# Editing a nanobody against a DUF7718 domain-containing protein

The target is a DUF7718 domain-containing protein from unclassified Deltaproteobacteria.

Target sequence: MGFTVQLEVWHDAKWNPIVRYDGSHGFPHKDVFRRNGESRKEPLKMSFKEALVFADKDIRDRWEIYLQRFLRGDWP

Starting nanobody sequence: EVQLQASGGGLVQAGGSLRLSCAASGSISSSYTMAWYRQSPGKERELVAKSWRILAIHADSVKGRFTISNDAAKNTVDLQMNSLKPEDTAVYYCNADRSPLFGRSPSDDSVWGQGTQVTVSS

This is the structural model for those sequences.
């Protein structure tokens, strides 16, 4: 069962990814992105169904923190 | 009492591009999550993209090909659709919701525009 949720920010006249939750093929995982284009993958130890619920809650609760970190060049 | 009018649909060859616009009767402000959904016959309506303030979510099936944007000069929320495929054929609907970006479904009191047909031929 596949899913993808990607939070993006409008910055420098384009949409930039900040955080992506992906459940395609294999374990669910979270990708995080820096402003400089670097990315990291963080595995999620949960089912795909749990990961989707987690992703929605995580973005709802933490979008401001992710945005602030991204804008200053840090990892989200 | 935002009212929405979607436009820009049409017939296009695979690989082509279209730009959909959703005109709003009031100012598109930070109070609204603006979204595009689509529905093919016999399928459930699905999210294409949504944006709130400087944040957005795009569906995986359109990531890299479709881009939601806000055109403040025209008071529209647009969907730029590139590299179109026959499977993108659907009626596209715009939506305005006072909820922030975070839910999977629009709230019961959200506002829908009328659909605009997009047909992609091979």
């Amino acid at each position: 069962m596949g899913f993808t949720v990607q939070l993006e920010v409008w910055h420098d006249a384009k949409w930039n990814p900040i955080v992506r939750y992906d459940g395609s093929h294999g374990f669910p995982h979270k990708d995080v992105f820096r402003r400089n284009g670097e990315s990291r993958k963080e595995p999620l130890k949960m089912s795909f169904k749990e990961a989707l619920v987690f992703a929605d809650k995580d973005i709802r609760d933490r979008w401001e923190i992710y945005l602030q970190r991204f804008l200053r060049g840090d990892w989200p | 009492e935002v009212q929405l009018q979607a436009s820009g649909g049409g017939l296009v060859q695979a690989g082509g591009s279209l730009r959909l616009s959703c005109a709003a009767s009031g100012s598109i402000s930070s109070s609204y999550t603006m979204a595009w959904y689509r529905q093919s016959p016999g399928k459930e309506r699905e999210l294409v993209a949504k944006s709130w303030r400087i944040l957005a979510i795009h569906a995986d099936s359109v990531k890299g090909r479709f881009t939601i944007s806000n055109d403040a000069a025209k008071n529209t929320v647009d969907l730029q659709m590139n590299s179109l495929k026959p499977e993108d054929t659907a009626v596209y609907y715009c939506n305005a919701d006072r909820s922030p970006l975070f839910g999977r479904s629009p709230s019961d009191d959200s506002v829908w525009g009328q659909g605009t047909q997009v047909t992609v031929s091979s």

All structures and binding effects described here are computed rather than measured, and would need confirming by experiment.

## Candidate 1

Introduced into the binder, His58Ala/Leu101Met/Arg104Gly gives a lower predicted affinity than the starting design. The binder's His58, in CDR2, hydrogen-bonds to target Glu8 and lies against target Trp15, and alanine has neither the polar atoms nor the ring to do the same. Leu101 and Arg104, in CDR3, only graze the target. That makes the histidine the likeliest loss, although the variant has no reliable bound structure to check. We keep the starting design.

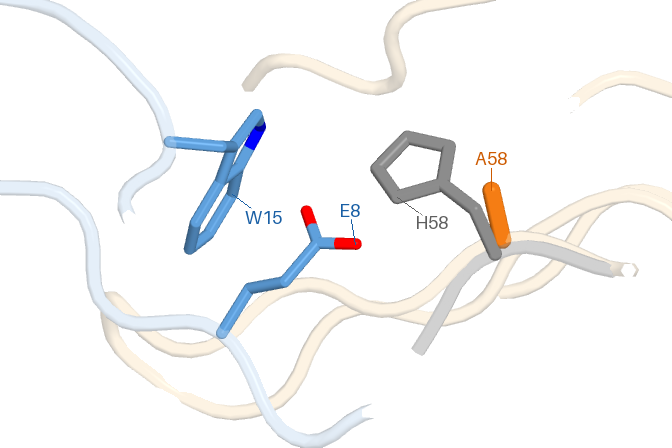
His58Ala is overlaid on the earlier pose, with the old side chain in gray, the new one in orange, and target Glu8 and Trp15 in blue. Each close-up shows one of several predicted models, with close polar atoms joined by dashes; some don't hold up in repeat predictions, and the text doesn't count them.

## Candidate 2

For Ser51Thr/Leu55Glu/Phe102Ile, the prediction is that binding is down. The binder's Ser51 makes no lasting contact, but its CDR2 neighbor Leu55 sits among target Leu7, Val9 and Trp63, where a carboxylate would probably be costly to bury. In CDR3, Phe102 also gives up the ring that rests on target Ile59, Arg60 and Trp63. With the new pose uncertain, either change could be responsible, and none of the edits is kept.

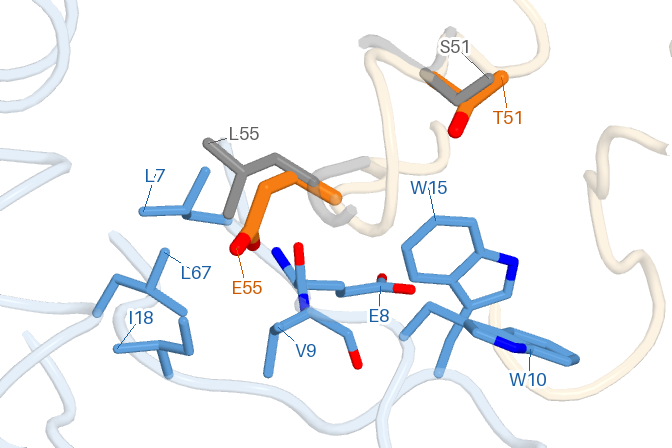
Leu55Glu and Ser51Thr are laid onto the earlier pose, near target Leu7, Val9 and Leu67.

## Candidate 3

The binder is altered by Arg53Gln/Ile57Ala/Arg104Phe, and its modelled grip loosens. All three original side chains touch the target only lightly: Arg53 at target Trp63, Ile57 at target Val5 and Gln6, and Arg104 at target Val5 and Asp56. Such marginal contacts do not explain the loss, and the variant cannot be placed with confidence. The starting design stands.

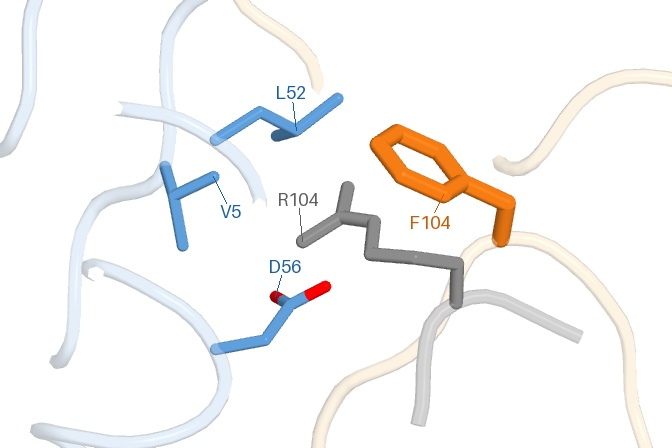
Arg104Phe is superimposed on the earlier pose, with target Val5, Leu52 and Asp56.

## Candidate 4

With Ala56Val/Phe102Thr in the binder, computed affinity is compromised. Ala56 of CDR2 pairs its backbone with that of target Glu8, in a strand, and tucks against target Trp15, so a branched valine might crowd the pairing. Threonine at binder position 102 offers far less nonpolar surface to the target helix than phenylalanine. Both explanations are inferences, since no dependable pose emerges, and both edits are dropped.

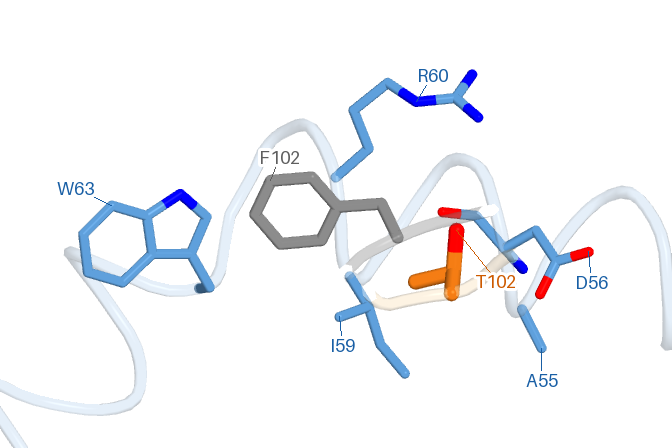
Phe102Thr is shown on the earlier pose, beside target Ile59, Arg60 and Trp63.

## Candidate 5

The call for Ile54Asp/Ile57Arg/Phe102Gln is that predicted binding is down. The binder's Ile54 nestles against target Val9 and Leu67, a nonpolar setting with little to offer an aspartate. The other edits add a charge near target Val5 and remove the aromatic ring beside target Trp63. Trading three hydrophobic side chains for polar ones plausibly explains why no clear complex forms in the model, but we cannot divide the blame. Nothing is carried forward.

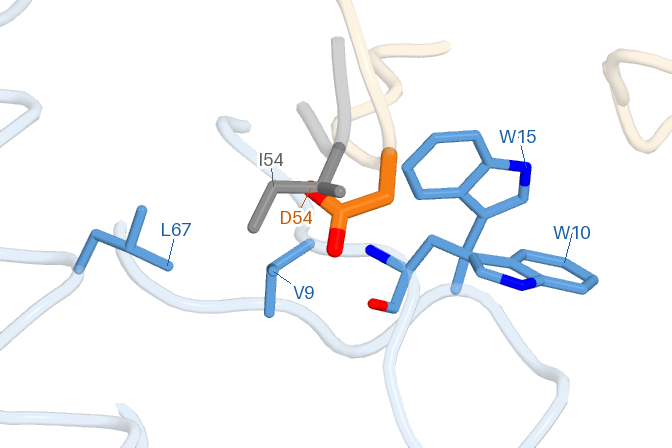
Ile54Asp is overlaid on the earlier pose, with target Val9, Trp10 and Leu67.

## Candidate 6

The binder receives Phe102Tyr alone, and its hold on the target is predicted to weaken. The only addition is a hydroxyl on the ring that meets target Ile59, Arg60 and Trp63, yet the binding mode becomes uncertain. In this particular arrangement of the loops, the hydroxyl may lack room or a hydrogen-bond partner. The starting sequence is still the best design so far.

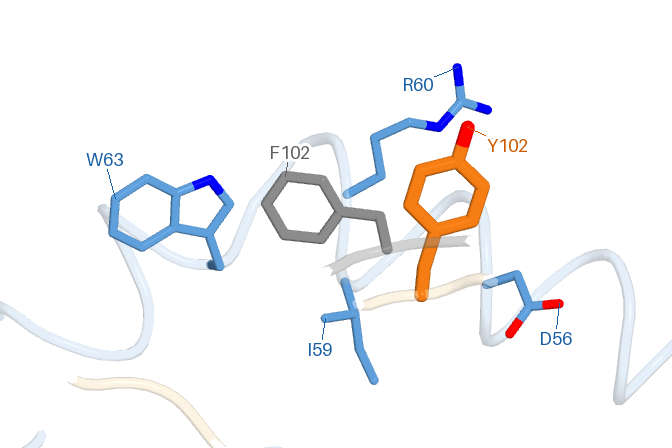
Phe102Tyr is shown with target Asp56, Ile59, Arg60 and Trp63.

## Candidate 7

Introducing Ala56Arg/Ile57Asn/Arg104Lys reduces the expected affinity. Lysine preserves the charge at binder position 104, so suspicion falls more naturally on CDR2. There a long, charged arginine replaces the small alanine beside target Trp15, and the next residue turns polar. This could disturb the backbone pairing with target Glu8, though there is no trustworthy pose to show it. The edits are set aside.

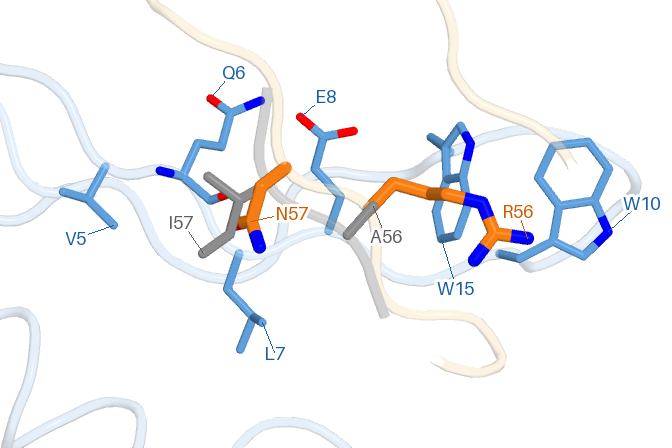
Ala56Arg and Ile57Asn are laid onto the earlier pose, near target Val5, Gln6, Glu8 and Trp15.

## Candidate 8

For Arg104Ile/Ser105Val, the prediction is that binding is up. Where the binder's Arg104 only brushed the surface, Ile104 settles among target Val5, Leu52, Ala55, Asp56 and Ile59 and makes a backbone hydrogen bond to that aspartate. This largely nonpolar patch between strand and helix appears to suit a compact, branched hydrocarbon. The binder's Ser105 had no steady partner, whereas Val105 leans on target Asp56 and also forms a backbone hydrogen bond to it.

CDR2 adjusts as well. Its Ile57 now reaches target Leu7 and Ile59, and its His58 pairs backbones with target Gln6, while binder residues Ile54, Leu55 and His58 lose their packing with target Leu67, Leu7 and Trp15, respectively. Neither edit is tested alone here, so they share the credit, and both are carried forward.

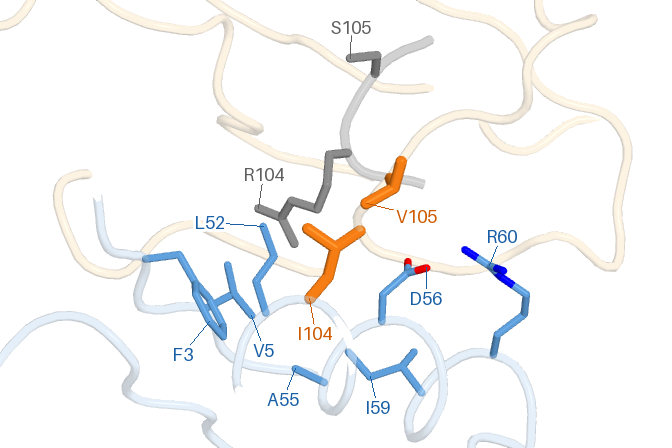
Arg104Ile and Ser105Val are shown with target Val5, Leu52, Ala55, Asp56 and Ile59.

## Candidate 9

The binder is further altered by Ile54Pro/Leu55Met/Phe102Tyr, and its modelled grip tightens greatly over candidate 8. Its Pro54 keeps the contact with target Val9 and the backbone hydrogen bond with target Trp10, and regains target Leu67. The proline ring may also steady the loop. The binder's flexible Met55 adds target Leu7 to the Val9, Trp63 and Leu67 that leucine was touching. Elsewhere, binder Trp52 gains target Leu7 as binder Ile57 loses it, and framework Lys63 hydrogen-bonds to target Gln6.

The binder's Tyr102 retains only target Trp63, where phenylalanine in candidate 8 also met target Leu7 and Ile59. The same edit was unfavorable in candidate 6, so either its effect depends on its surroundings or the other two edits outweigh it. All three join the best design so far.

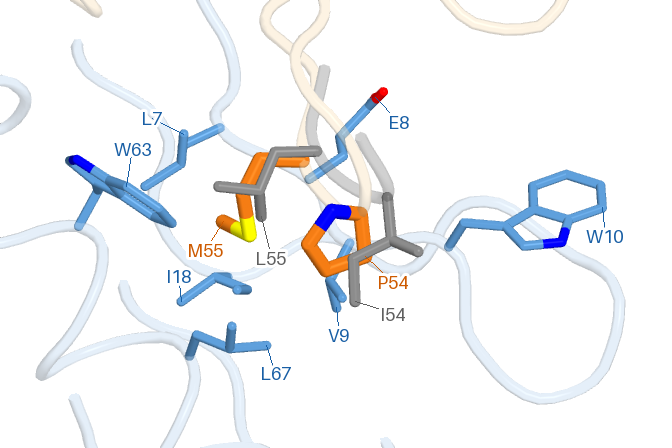
Leu55Met and Ile54Pro are shown with target Leu7, Val9, Trp10, Trp63 and Leu67.

## Candidate 10

Put into this binder, Ile104Arg/Val105Ser gives a far lower predicted affinity. The edits restore the starting residues, removing the isoleucine from between target Val5 and the helix and the valine from target Asp56. No convincing pose remains, which suggests that the edits of candidate 9 cannot hold the interface without this CDR3 pair. We stay with candidate 9.

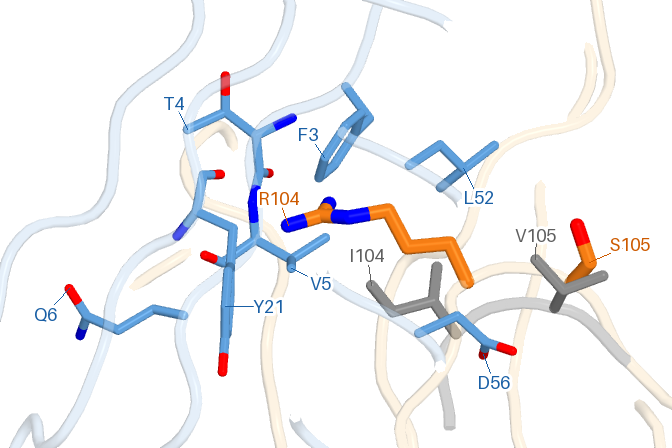
Ile104Arg and Val105Ser are overlaid on the earlier pose, near target Val5, Leu52 and Asp56.

## Candidate 11

The call for Pro54Leu/Ile57Asn is that computed binding is sharply down. Leucine at binder position 54 is still hydrophobic enough for target Val9 and Leu67, but it is bulkier than proline and frees the backbone. Asparagine puts an amide where the binder's Ile57 now sits against target Val5 and Ile59. Either could account for the poorly defined complex, and neither is kept.

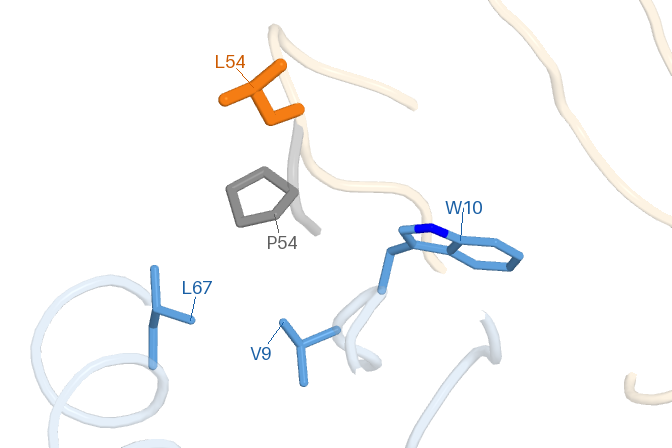
Pro54Leu is superimposed on the earlier pose, with target Val9, Trp10 and Leu67.

## Candidate 12

The binder takes on His58Tyr/Tyr102Leu/Ile104Arg, and its predicted hold becomes much looser. Three contacts are at risk together: the hydrogen bond from binder His58 to target Glu8, the ring of binder Tyr102 on target Trp63, and the fit of binder Ile104 in its nonpolar patch. Arginine at 104 is a natural suspect after candidate 10, but without a credible pose it cannot be singled out. Candidate 9 remains the best design so far.

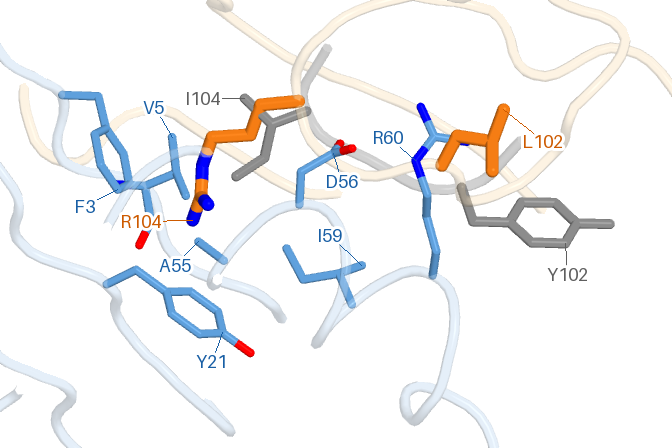
Ile104Arg and Tyr102Leu are laid onto the earlier pose, with target Val5, Ala55, Asp56, Ile59 and Arg60.

## Candidate 13

Introduced as a pair, His58Tyr/Tyr102Leu severely compromises the modelled affinity. The binder keeps Ile104 and still finds no settled position, so the previous loss did not require the arginine. Tyrosine is longer than histidine and may miss the hydrogen bond to target Glu8, while leucine offers target Trp63 no aromatic face. The two effects remain unseparated, and both edits are discarded.

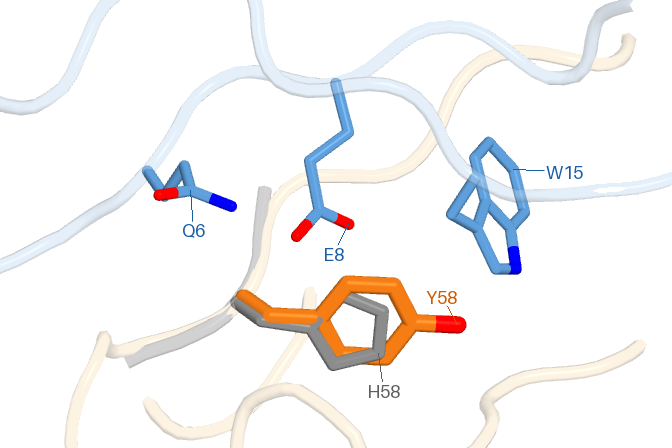
His58Tyr is shown on the earlier pose, beside target Gln6, Glu8 and Trp15.

## Candidate 14

For Ile57His, the prediction is that binding falls steeply. The binder's Ile57 bridges target Val5 on the strand and target Ile59 on the helix, and it lies between two binder residues that pair with the target's backbone. A flat, polar imidazole is probably a poor substitute in that space. The new contacts cannot be read reliably, but this single edit shows that a position of little apparent importance at the start is sensitive in the current design. Isoleucine stays.

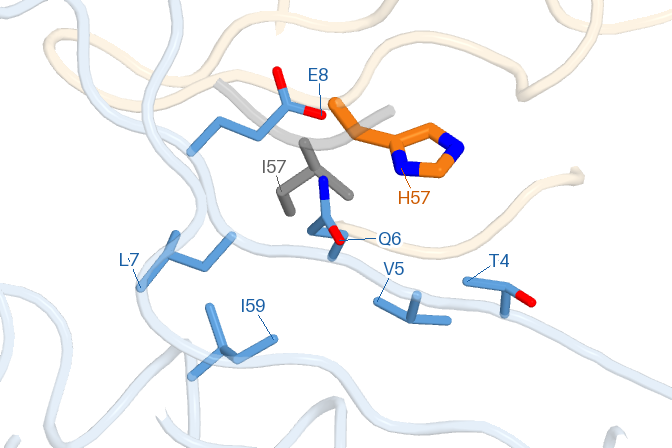
Ile57His is shown with target Val5, Gln6, Leu7 and Ile59.

## Candidate 15

The binder is altered by Thr33Asn, and its computed grip tightens relative to candidate 9. Position 33 lies in CDR1, and neither threonine nor asparagine makes a steady contact with the target, so the contacts do not explain the gain. An indirect effect on the neighboring loops is possible, but only a guess. The edit is carried forward into the best design so far.

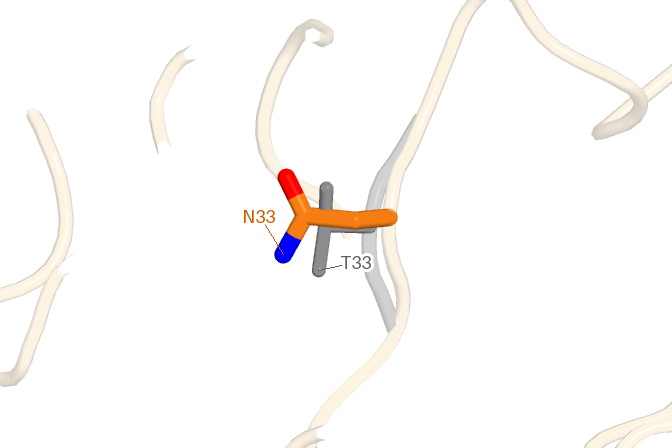
Thr33Asn is shown with no target residue close enough to be drawn.

## Candidate 16

Introduced into that design, Ile104Met lowers the predicted affinity. The binder's Met104 keeps the backbone hydrogen bond to target Asp56 and still meets target Val5, Ala55 and Ile59, but it no longer packs against target Leu52 or Asp56. Both side chains are hydrophobic, so shape seems to matter: branched isoleucine probably fills the site better than a slender, flexible methionine. We keep candidate 15.

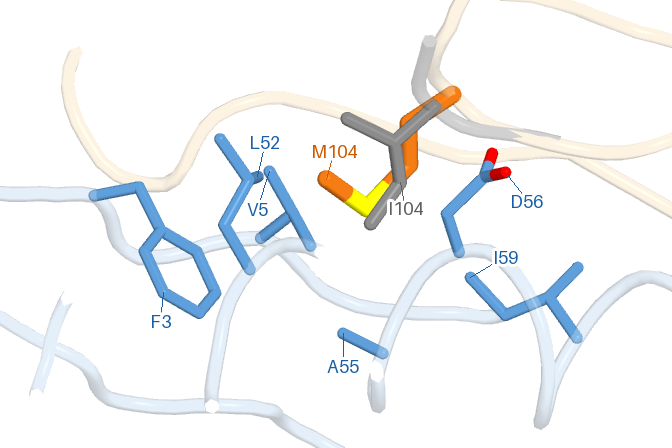
Ile104Met is shown with target Val5, Leu52, Ala55, Asp56 and Ile59.

## Candidate 17

The call for Pro54Gly/Tyr102Phe/Ser107Glu is that expected binding is far down. Glycine at binder position 54 removes the ring that touches target Val9 and Leu67 and makes the backbone much more flexible, which is a plausible cause. However, the binder also loses the hydroxyl of Tyr102 and gains a charge at position 107, where serine had no steady contact. The pose is too uncertain to decide among them, and the edits are not kept.

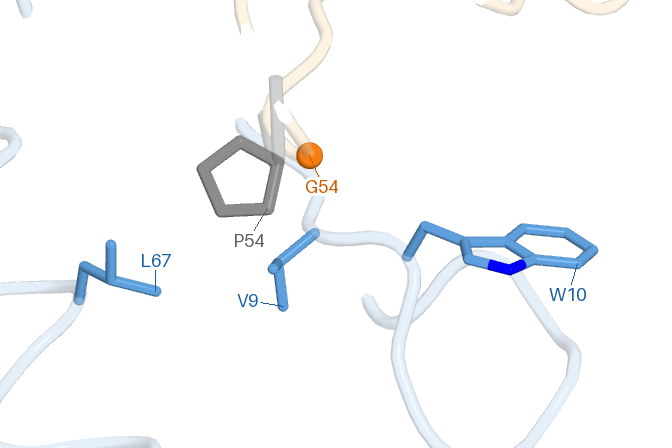
Pro54Gly is overlaid on the earlier pose, with target Val9, Trp10 and Leu67.

## What this target wants from a binder

The best design overall is candidate 15, which carries Thr33Asn/Ile54Pro/Leu55Met/Phe102Tyr/Arg104Ile/Ser105Val. It is predicted to bind far better than the starting nanobody, and its interface is modelled with confidence.

Final sequence: EVQLQASGGGLVQAGGSLRLSCAASGSISSSYNMAWYRQSPGKERELVAKSWRPMAIHADSVKGRFTISNDAAKNTVDLQMNSLKPEDTAVYYCNADRSPLYGIVPSDDSVWGQGTQVTVSS

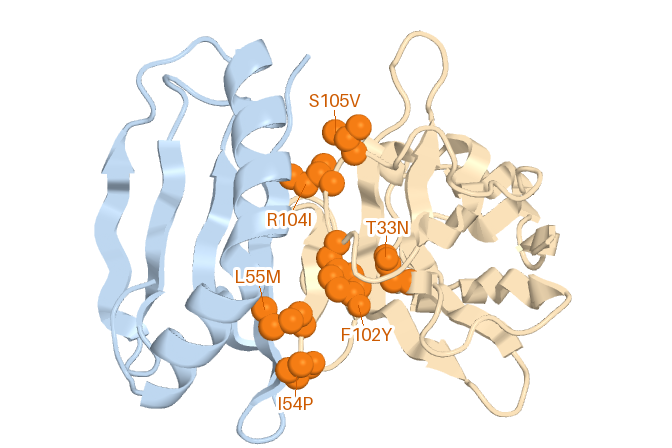
The whole final complex is shown with the target in pale blue, the binder in pale orange, and the side chains that differ from the start as orange spheres.

The predictions favor a binder that runs alongside the target's strand, with the backbones of binder Pro54, Ala56, His58 and Asp60 bonded to target Trp10, Glu8, Gln6 and Thr4, respectively. Around that pairing they favor nonpolar side chains: binder Trp52, Pro54, Met55 and Ile57 together cover target Val5, Leu7, Val9, Ile59, Trp63 and Leu67. A small residue at binder position 56 and a histidine at 58, bonded to target Glu8, look worth keeping, although both were only changed alongside other edits.

On the helical side, the preferred CDR3 places a branched, hydrophobic isoleucine at 104 and a valine at 105, both with backbone hydrogen bonds to target Asp56. Every favored design also has an aromatic ring at binder position 102 against target Trp63, though the choice between tyrosine and phenylalanine may depend on context. Asparagine at binder position 33 helps for reasons the contacts do not reveal.

The predictions argue most directly against histidine at binder position 57 and methionine at 104. Combined edits further suggest avoiding charged or polar residues at binder positions 54, 55 and 57, glycine at 54, a nonaromatic residue at 102, and arginine at 104.